# Building a nanobody interface on a bacterial response regulator, one substitution at a time

The target was a response regulator from bacteria, possibly only one domain of the full protein. Response regulators are signalling proteins, typically switched by phosphorylation. The binder was a nanobody, a single antibody domain that usually grips its target through three loops: CDR1, CDR2 and CDR3.

Target sequence: MSSRILVVDDEPLILSSIERALERVGYDVVTVSDRKGFFSAMDGGGFSLVILDLHLNDLSMEEIISATKEKSPEAGFLVISGSDSVDDLPYIQKPFMIKELRARVKEILNERS

Starting design: QVQLVESGGGLVQAGGSLRLSCAASGRTSSIDFFGWFRQAPGKERESVAAIDWIGGSTHYADSVKGRFTISRDNSKNTVYLQMNSLKPEDTAVYYCAAAEEFAFVSAENFDYWGQGTQVTVSS

In silico complex, binder last:
């Protein structure tokens, strides 16, 4: 049974890169690049993890967290950040390698199981 | 085991255009991403553009958006960089690069590199 991961980022190349890297190790990945896509995907629910980039113009981190808690309350979060830590949430700081992303995702999903 | 050969560089007047080509050969079946980087004298190598060879998604540095276009021809294992509205600030050695996987576009994530081709934009 594969964990279902939502990736929220406004850069199409980054979305395709992360999607492919995580699918190669057995995850079921959904990617969204804007507000409409996020709410459409979240209506379906069933996510174990939401990976998000802080620099989205039309969608705030607060909205992502709030909608996720309502529609996929069991989902964890992983914030991709160009700066230091983000309060109260797991994060991964840029720059990072795909190996680091895979390890962090596995760690968070194991902590919540 | 992957070779990248750039061509198409040269001298051009400001406002002009050039098209760079990068021919890939060798064991290319594991390569998912190609990119163009550049390095001017006394500066660090910087990303210019990248493409997902499989899916076709692209990325551009802010300094070249709207002027440069990365593209591919899968039948020729070739990546292109169309450079329009060239400025003296675009003068650099341009490198083709290839990667199996990456999290974001940076030189440290690319495994294979070409020899570079000089682009000089005169004012």
């Amino acid at each position: 049974m594969s964990s279902r991961i939502l990736v929220v980022d406004d850069e199409p190349l980054i979305l395709s890169s992360i999607e492919r890297a995580l699918e190669r190790v057995g995850y079921d990945v959904v990617t969204v690049s804007d507000r409409k896509g996020f709410f459409s995907a979240m209506d379906g629910g069933g996510f174990s993890l939401v990976i998000l980039d802080l620099h989205l113009n039309d969608l705030s981190m607060e909205e992502i967290i709030s909608a996720t808690k309502e529609k996929s309350p069991e989902a964890g979060f992983l914030v991709i950040s160009g700066s230091d830590s983000v309060d109260d949430l797991p994060y991964i700081q840029k720059p990072f390698m795909i190996k680091e992303l895979r390890a962090r995702v596995k760690e968070i999903l194991n902590e919540r199981s | 085991q992957v070779q990248l050969v750039e061509s198409g560089g040269g001298l051009v007047q400001a406002g002009g255009s050039l098209r760079l080509s990068c021919a890939a050969s060798g064991r290319t079946s594991s390569i998912d991403f190609f990119g163009w980087f550049r390095q001017a004298p006394g500066k660090e190598r910087e990303s210019v553009a990248a493409i997902d060879w499989i899916g076709g998604s692209t990325h551009y540095a802010d300094s070249v958006k709207g002027r440069f276009t990365i593209s591919r021809d899968n039948s020729k294992n070739t990546v292109y960089l169309q450079m329009n509205s060239l400025k003296p600030e675009d003068t650099a050695v341009y490198y083709c690069a290839a990667a199996e996987e990456f999290a974001f576009v940076s030189a440290e994530n690319f495994d294979y590199w070409g020899q570079g081709t000089q682009v000089t934009v005169s004012s």

Residues are numbered sequentially along each chain as shown, not by an antibody scheme. The structures were modelled, and each verdict on binding is also a computed one, resting on how a structure prediction model judged the interface; nothing here was measured.

In the starting model, the nanobody sat on two neighbouring parts of the target: the helical stretch from P12 to R24, and the segment from K94 to R102. The site mixed positive charge (target R20, R24 and R102) with nonpolar surface (target L13, F96 and I98).

The binder met the charge with acids. Its D32 in CDR1 formed salt bridges with target R20 and R24, its D52 in CDR2 paired with R20 and hydrogen-bonded to S16, and its E101 in CDR3 reached R24 and R102. Around them, binder F33, I54, S57, H59, F102, A103 and F104 supplied packing contacts. H59 also hydrogen-bonded to target E11, and the backbone of F102 did so to target S17.

This design was the first incumbent, the best design so far, against which each trial was compared.

## 1. E to G at position 100

The substitution of E to G at position 100, in CDR3, left predicted affinity about level, and the incumbent stayed. In the model, E100 had made only slight contact with target R24, and G100 made no lasting contact at all. Glycine has no side chain to offer, but there was little here to lose, which probably explains the flat result.

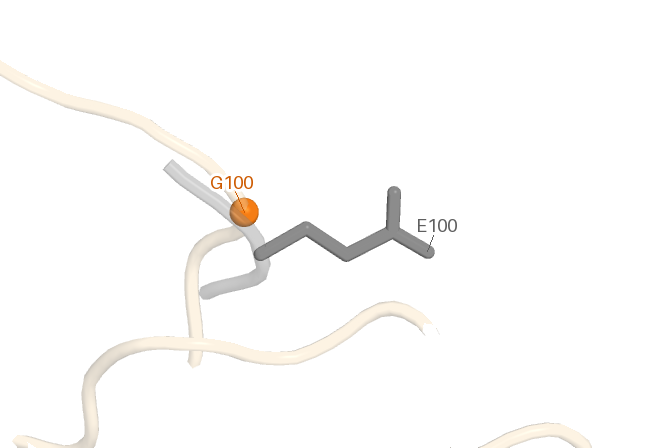
E to G at position 100, with the old side chain in gray and the new residue in orange; target residues are blue in these close-ups, but none lies near enough to be drawn here. The close-ups each come from a single predicted structure, whose polar contacts are dashed; the text follows the consensus of the predictions, so the two can differ.

## 2. D to N at position 32, with N to R at position 109

This trial paired D to N at position 32 in CDR1 with N to R at position 109 in CDR3. Predicted affinity fell sharply, and the incumbent stayed. D32 had held salt bridges with target R20 and R24, while N109 had only brushed F96 and M97. The model could not place the new interface reliably, so there were no new contacts to compare. Asparagine carries no charge to offer two arginines, a likely handicap, but the pair was not separated.

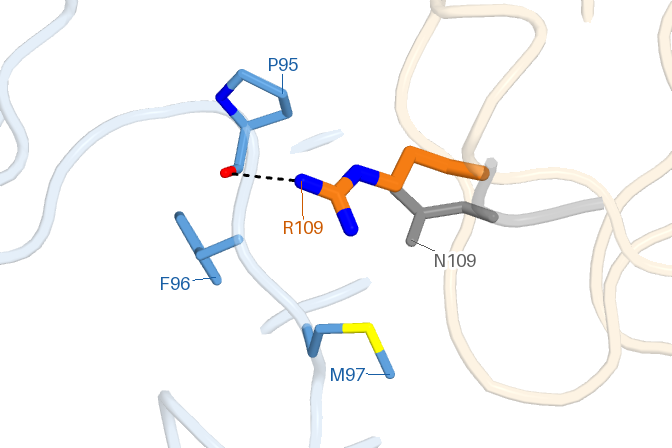
N to R at position 109, near target P95, F96 and M97.

## 3. D to Y at position 32

Here D became Y at position 32, this time alone. Again predicted affinity dropped by a large margin, leaving the incumbent in place. The acid's salt bridges with target R20 and R24 had no counterpart, since the new interface could not be modelled with confidence. Tyrosine is bulky and aromatic but uncharged, so the loss of negative charge beside two arginines is a reasonable inference for the fall.

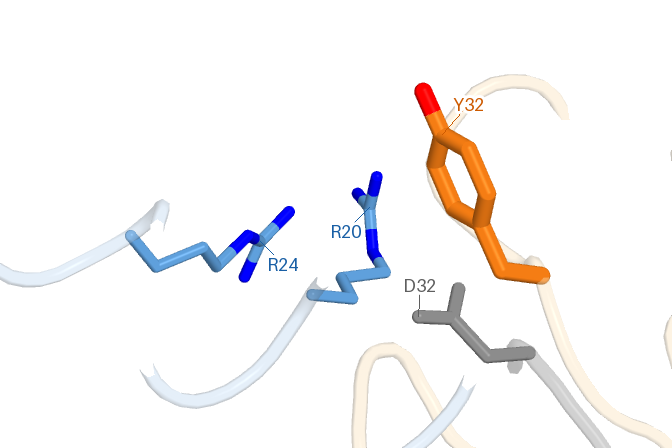
D to Y at position 32, near target R20 and R24.

## 4. D to W at position 52

The substitution was D to W at position 52, in CDR2, and predicted affinity fell far below the incumbent's, which was kept. D52 had made a hydrogen bond to target S16 and a salt bridge with target R20. No dependable placement emerged for W52. Tryptophan is large and neutral, so it could not replace the charge pairing with R20, and that probably contributed.

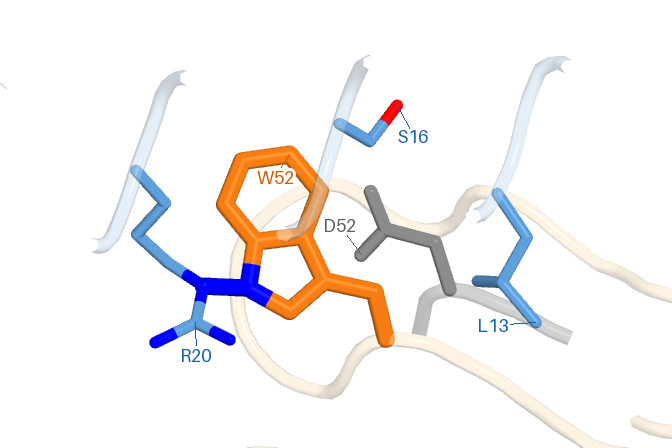
D to W at position 52, near target L13, S16 and R20.

## 5. E to Q at position 101, with A to N at position 103

Two CDR3 substitutions came together, E to Q at position 101 and A to N at position 103. Predicted affinity fell, and the incumbent stayed. Q101 still packed against target I98 but lost the salt bridges with R24 and R102. N103 kept its contacts with target F96 and I98 and added hydrogen bonds, from its side chain to the backbone of F96 and from its own backbone to S17. Binder F102, meanwhile, lost its packing on S17. The added hydrogen bonds evidently did not compensate; losing E101's charge may be why, though the trial could not separate the two changes.

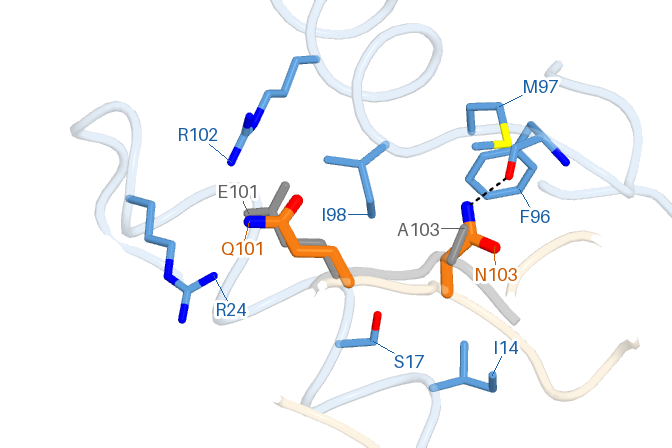
E to Q at position 101 and A to N at position 103, near target I14, S17, R24, F96, M97, I98 and R102.

## 6. A to N at position 103, with N to D at position 109

A to N at position 103 returned, now beside N to D at position 109. Predicted affinity was again lower, so the incumbent held. N103 kept its packing on target F96 and I98 and gained a side-chain hydrogen bond to the backbone of F96. At position 109, the slight touch on F96 and M97 gave way to nothing lasting. On paper the contacts looked no poorer overall, so they do not explain the fall, and neither substitution can be singled out.

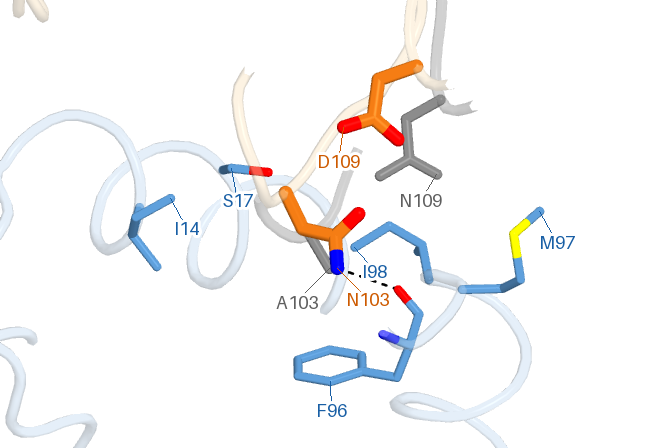
A to N at position 103 and N to D at position 109, near target I14, S17, F96, M97 and I98.

## 7. I to T at position 54, with E to Q at position 108

The pair was I to T at position 54 in CDR2 and E to Q at position 108 in CDR3. Predicted affinity declined, and the incumbent was retained. I54 had lain against target R20; T54 found no stable partner. E108 had made marginal contact with P95 and M97, of which Q108 kept only the touch on P95. Threonine is smaller and more polar than isoleucine, which may have cost packing at position 54, but the two effects were not isolated.

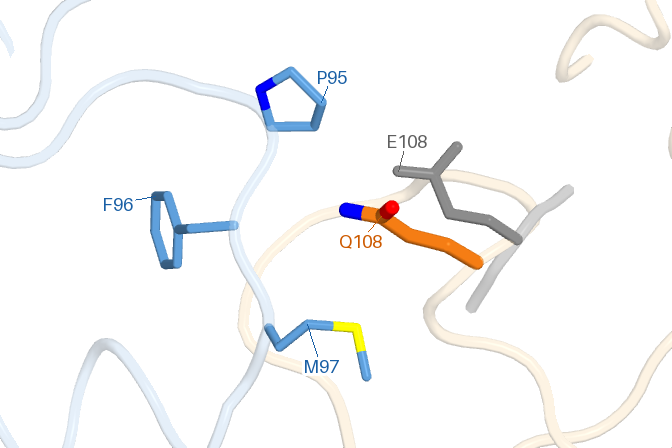
E to Q at position 108, near target P95, F96 and M97.

## 8. E to D at position 101

With E to D at position 101, predicted affinity fell, and the incumbent remained. D101 kept its packing on target I98 and its salt bridge with R102 but lost the one with R24. Binder F102 also lost its contact with S17. Aspartate carries the same charge on a shorter side chain, so reduced reach is the likely reason: here, negative charge alone was not enough.

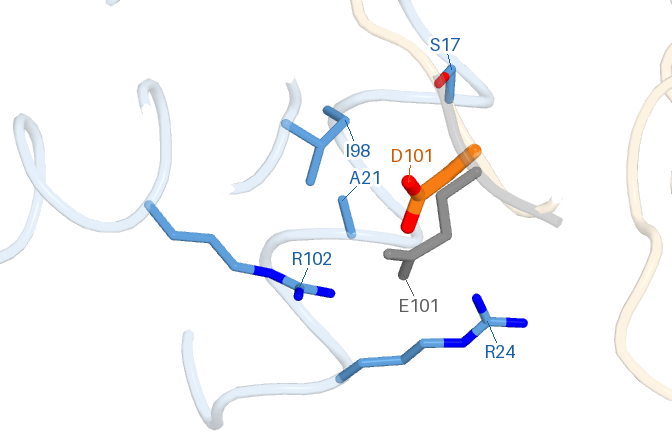
E to D at position 101, near target S17, A21, R24, I98 and R102.

## 9. E to D at position 100, with E to K at position 101

Neighbouring CDR3 residues changed together: E to D at position 100 and E to K at position 101. Predicted affinity plunged, and the incumbent stayed. E100 had contributed little beyond a light contact with target R24, whereas E101 had bridged R24 and R102 and packed on I98. The new interface could not be placed reliably. Lysine reverses the charge facing two arginines, so repulsion is a plausible cause, although the substitutions were tried only as a pair.

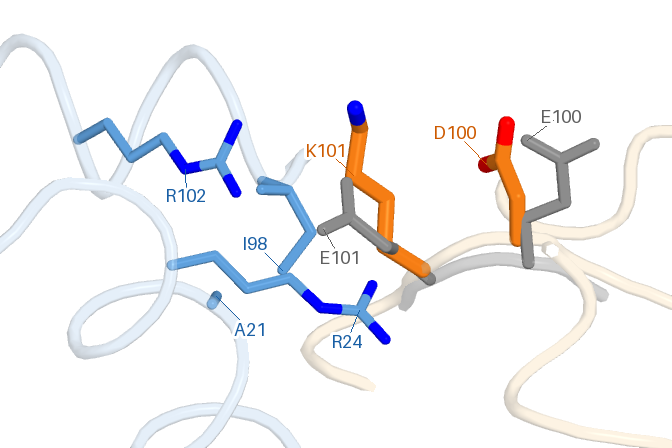
E to D at position 100 and E to K at position 101, near target A21, R24, I98 and R102.

## 10. F to N at position 33, with I to M at position 54

This trial joined F to N at position 33 in CDR1 and I to M at position 54 in CDR2. Predicted affinity hardly moved, and the incumbent was kept. F33 had packed on target L13 and S17; N33 made only faint contacts with those residues and R20. M54 lost the steady contact with R20. Elsewhere, binder D32 gained packing on R20, E101 on R24 and F104 on K94. These gains may have offset the losses, but the trial cannot show whether either substitution was harmless alone.

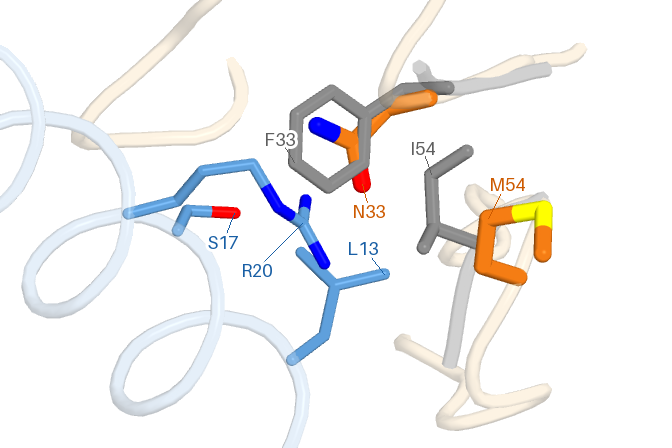
F to N at position 33 and I to M at position 54, near target L13, S17 and R20.

## 11. S to Y at position 57

S to Y at position 57, in CDR2, produced little change in predicted affinity, and the incumbent stood. The serine had packed on target P12 and L13. Tyrosine kept both contacts and added S16, while binder F104 gained packing on K94. A larger aromatic side chain evidently fitted here, but the contacts do not show why the extra packing brought no predicted gain.

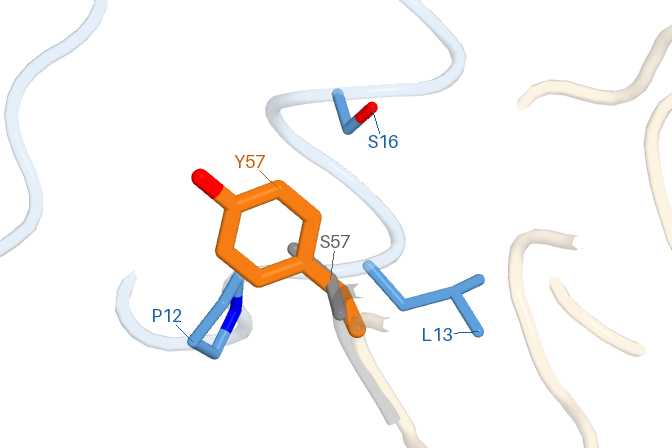
S to Y at position 57, near target P12, L13 and S16.

## 12. D to L at position 52

Position 52 was revisited with D to L, and predicted affinity fell steeply; the incumbent stayed. L52 packed on target R20, but the salt bridge with R20 and the hydrogen bond to S16 were gone. Binder I54 also lost its contact with R20, and S57 its contact with P12. Leucine can touch an arginine but cannot balance its charge, which likely explains much of the loss and fits the earlier result with tryptophan.

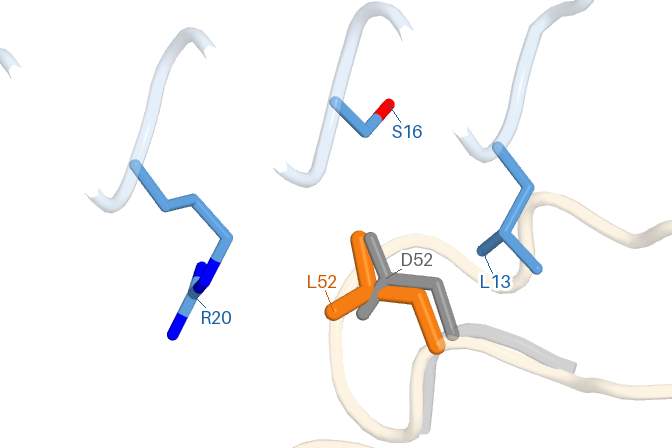
D to L at position 52, near target L13, S16 and R20.

## 13. F to M at position 33, with T to I at position 58

F to M at position 33 was combined with T to I at position 58 in CDR2. Predicted affinity went down, and the incumbent held. M33 kept target L13 but lost S17, and I58 lost T58's slight contact with L13. Binder F104 gained I14 and K94. Against that, S57 let go of P12, H59 of its packing on L13, and F102 of its backbone hydrogen bond to S17. These scattered losses may account for the fall, but they cannot be assigned to either substitution.

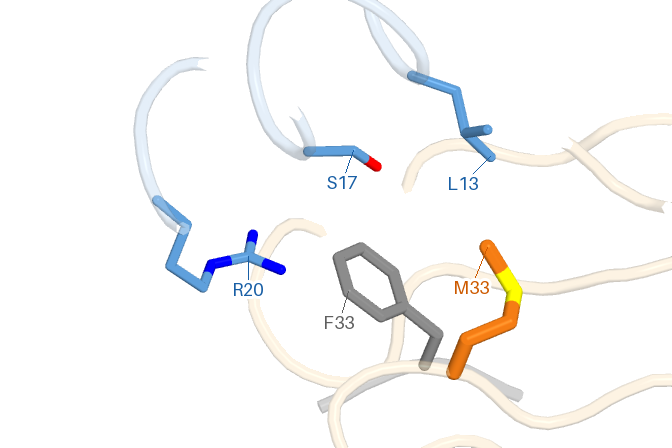
F to M at position 33, near target L13, S17 and R20.

## 14. I to A at position 54

I to A at position 54 was tried alone. Predicted affinity fell, and the incumbent remained. I54 had packed on target R20, and A54 made no lasting contact. Alanine is nonpolar too, but much smaller, so the likely cost was lost bulk against the arginine side chain.

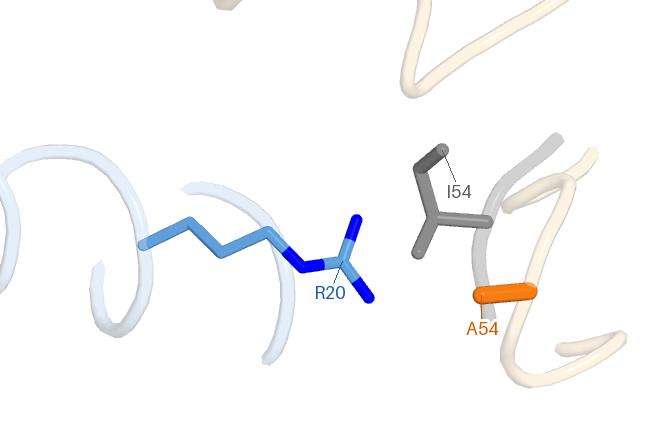
I to A at position 54, near target R20.

## 15. N to Q at position 109

N to Q at position 109 raised predicted affinity, and the new design became the incumbent. N109 had only grazed target F96 and M97; the side chain of Q109 hydrogen-bonded to the backbone of F96. Glutamine has the same amide group on a longer side chain, which probably helped it reach. The gain came despite modelled losses elsewhere: binder S57 no longer packed on P12, and E101 lost its salt bridge with R24.

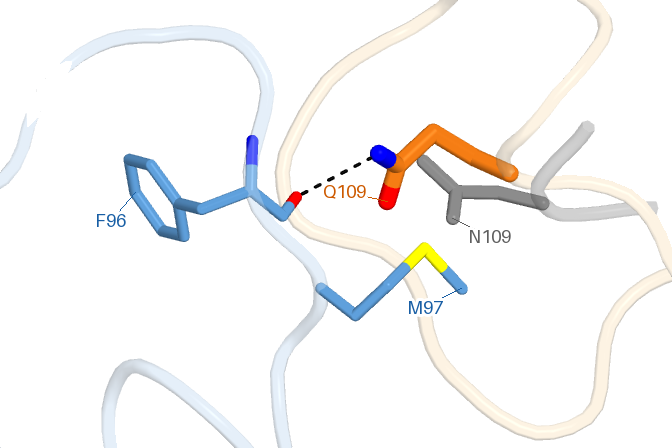
N to Q at position 109, near target F96 and M97.

## 16. S to T at position 57, with E to R at position 100

Building on Q109, this trial brought S to T at position 57 and E to R at position 100. Predicted affinity rose, and both substitutions were carried into the new incumbent. T57 packed on target P12 as well as L13, where the serine had touched only L13. R100 packed on R24 despite the like charge nearby, and binder F102 gained contact with I14. Threonine's extra methyl group may have helped the packing, but the trial did not divide the credit.

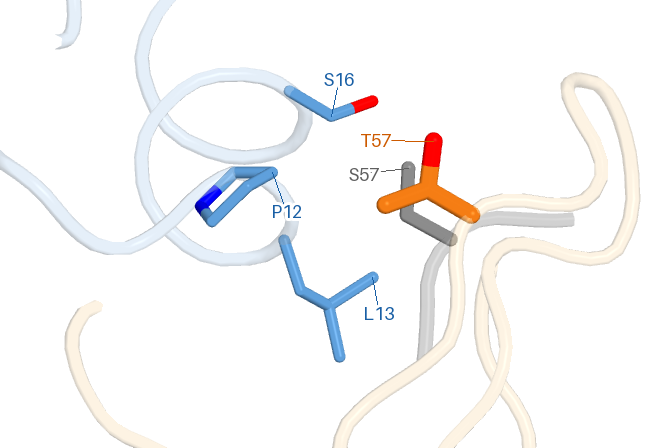
S to T at position 57, near target P12, L13 and S16.

## 17. D to E at position 32, with F to I at position 102

The substitutions were D to E at position 32 and F to I at position 102, in CDR3. Predicted affinity rose, and both entered the incumbent. E32 preserved the salt bridges with target R20 and R24. I102 kept its packing on L13 and I14 and its backbone hydrogen bond to S17, but lost the packing on S17. Both changes conserved character, acid for acid and nonpolar for nonpolar, which may be why the interface held. The contacts do not show where the improvement came from.

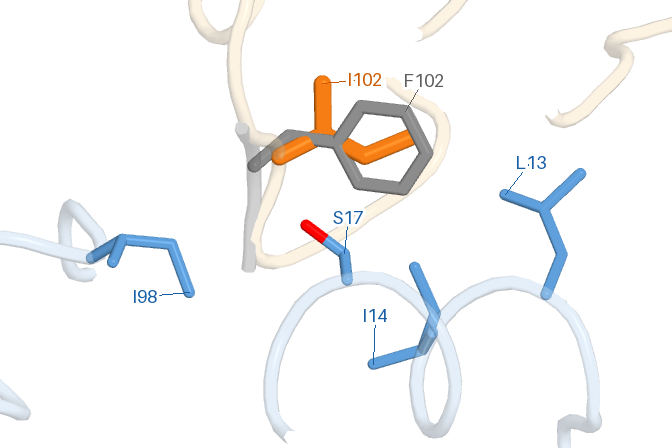
F to I at position 102, near target L13, I14, S17 and I98.

## The final design

The last incumbent was the best design overall, with a predicted affinity far above the starting design's. It carried E32, T57, R100, I102 and Q109, and its interface was modelled with confidence. The E101 salt bridges with target R24 and R102 were both present again.

Final design: QVQLVESGGGLVQAGGSLRLSCAASGRTSSIEFFGWFRQAPGKERESVAAIDWIGGTTHYADSVKGRFTISRDNSKNTVYLQMNSLKPEDTAVYYCAAAREIAFVSAEQFDYWGQGTQVTVSS

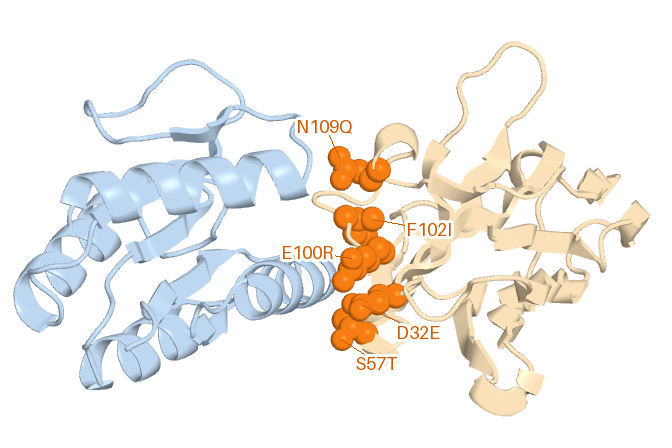
The whole final complex, with the target in pale blue, the binder in pale orange, and the side chains that differ from the starting design as orange spheres.

## What this target wants from a binder

The predictions favor acids facing the target's arginines. Position 32 needs a negative charge for R20 and R24: aspartate and glutamate both served, while tyrosine was strongly disfavored. Position 52 favors aspartate for R20, since both tryptophan and leucine cost a great deal. Position 101 favors glutamate specifically, because even aspartate was weaker. Neutral or positive replacements there also fared badly, though only in pairs.

Between the charges, the target wants nonpolar contact. Position 54 favors isoleucine over alanine; methionine was tolerated beside another change, so some bulk seems useful. Position 102 can be phenylalanine or isoleucine, packing on L13 and I14 while its backbone bonds to S17. Position 57 accepts serine, threonine or tyrosine against P12 and L13. Position 33 remains unsettled, as its replacements were tested only in company.

Near F96, glutamine at position 109 is the clearest single gain, through its hydrogen bond to the target's backbone. Alanine at position 103 is the safer choice, since both pairs containing asparagine lost ground despite an added hydrogen bond. Position 100 is permissive: glycine was neutral, and arginine appeared in a favorable pair. H59 and F104 made contacts throughout the final interface but were never varied, so their importance is untested.

Above all, the predictions advise against removing negative charge at positions 32, 52 and 101, and against assuming that one more contact means stronger binding.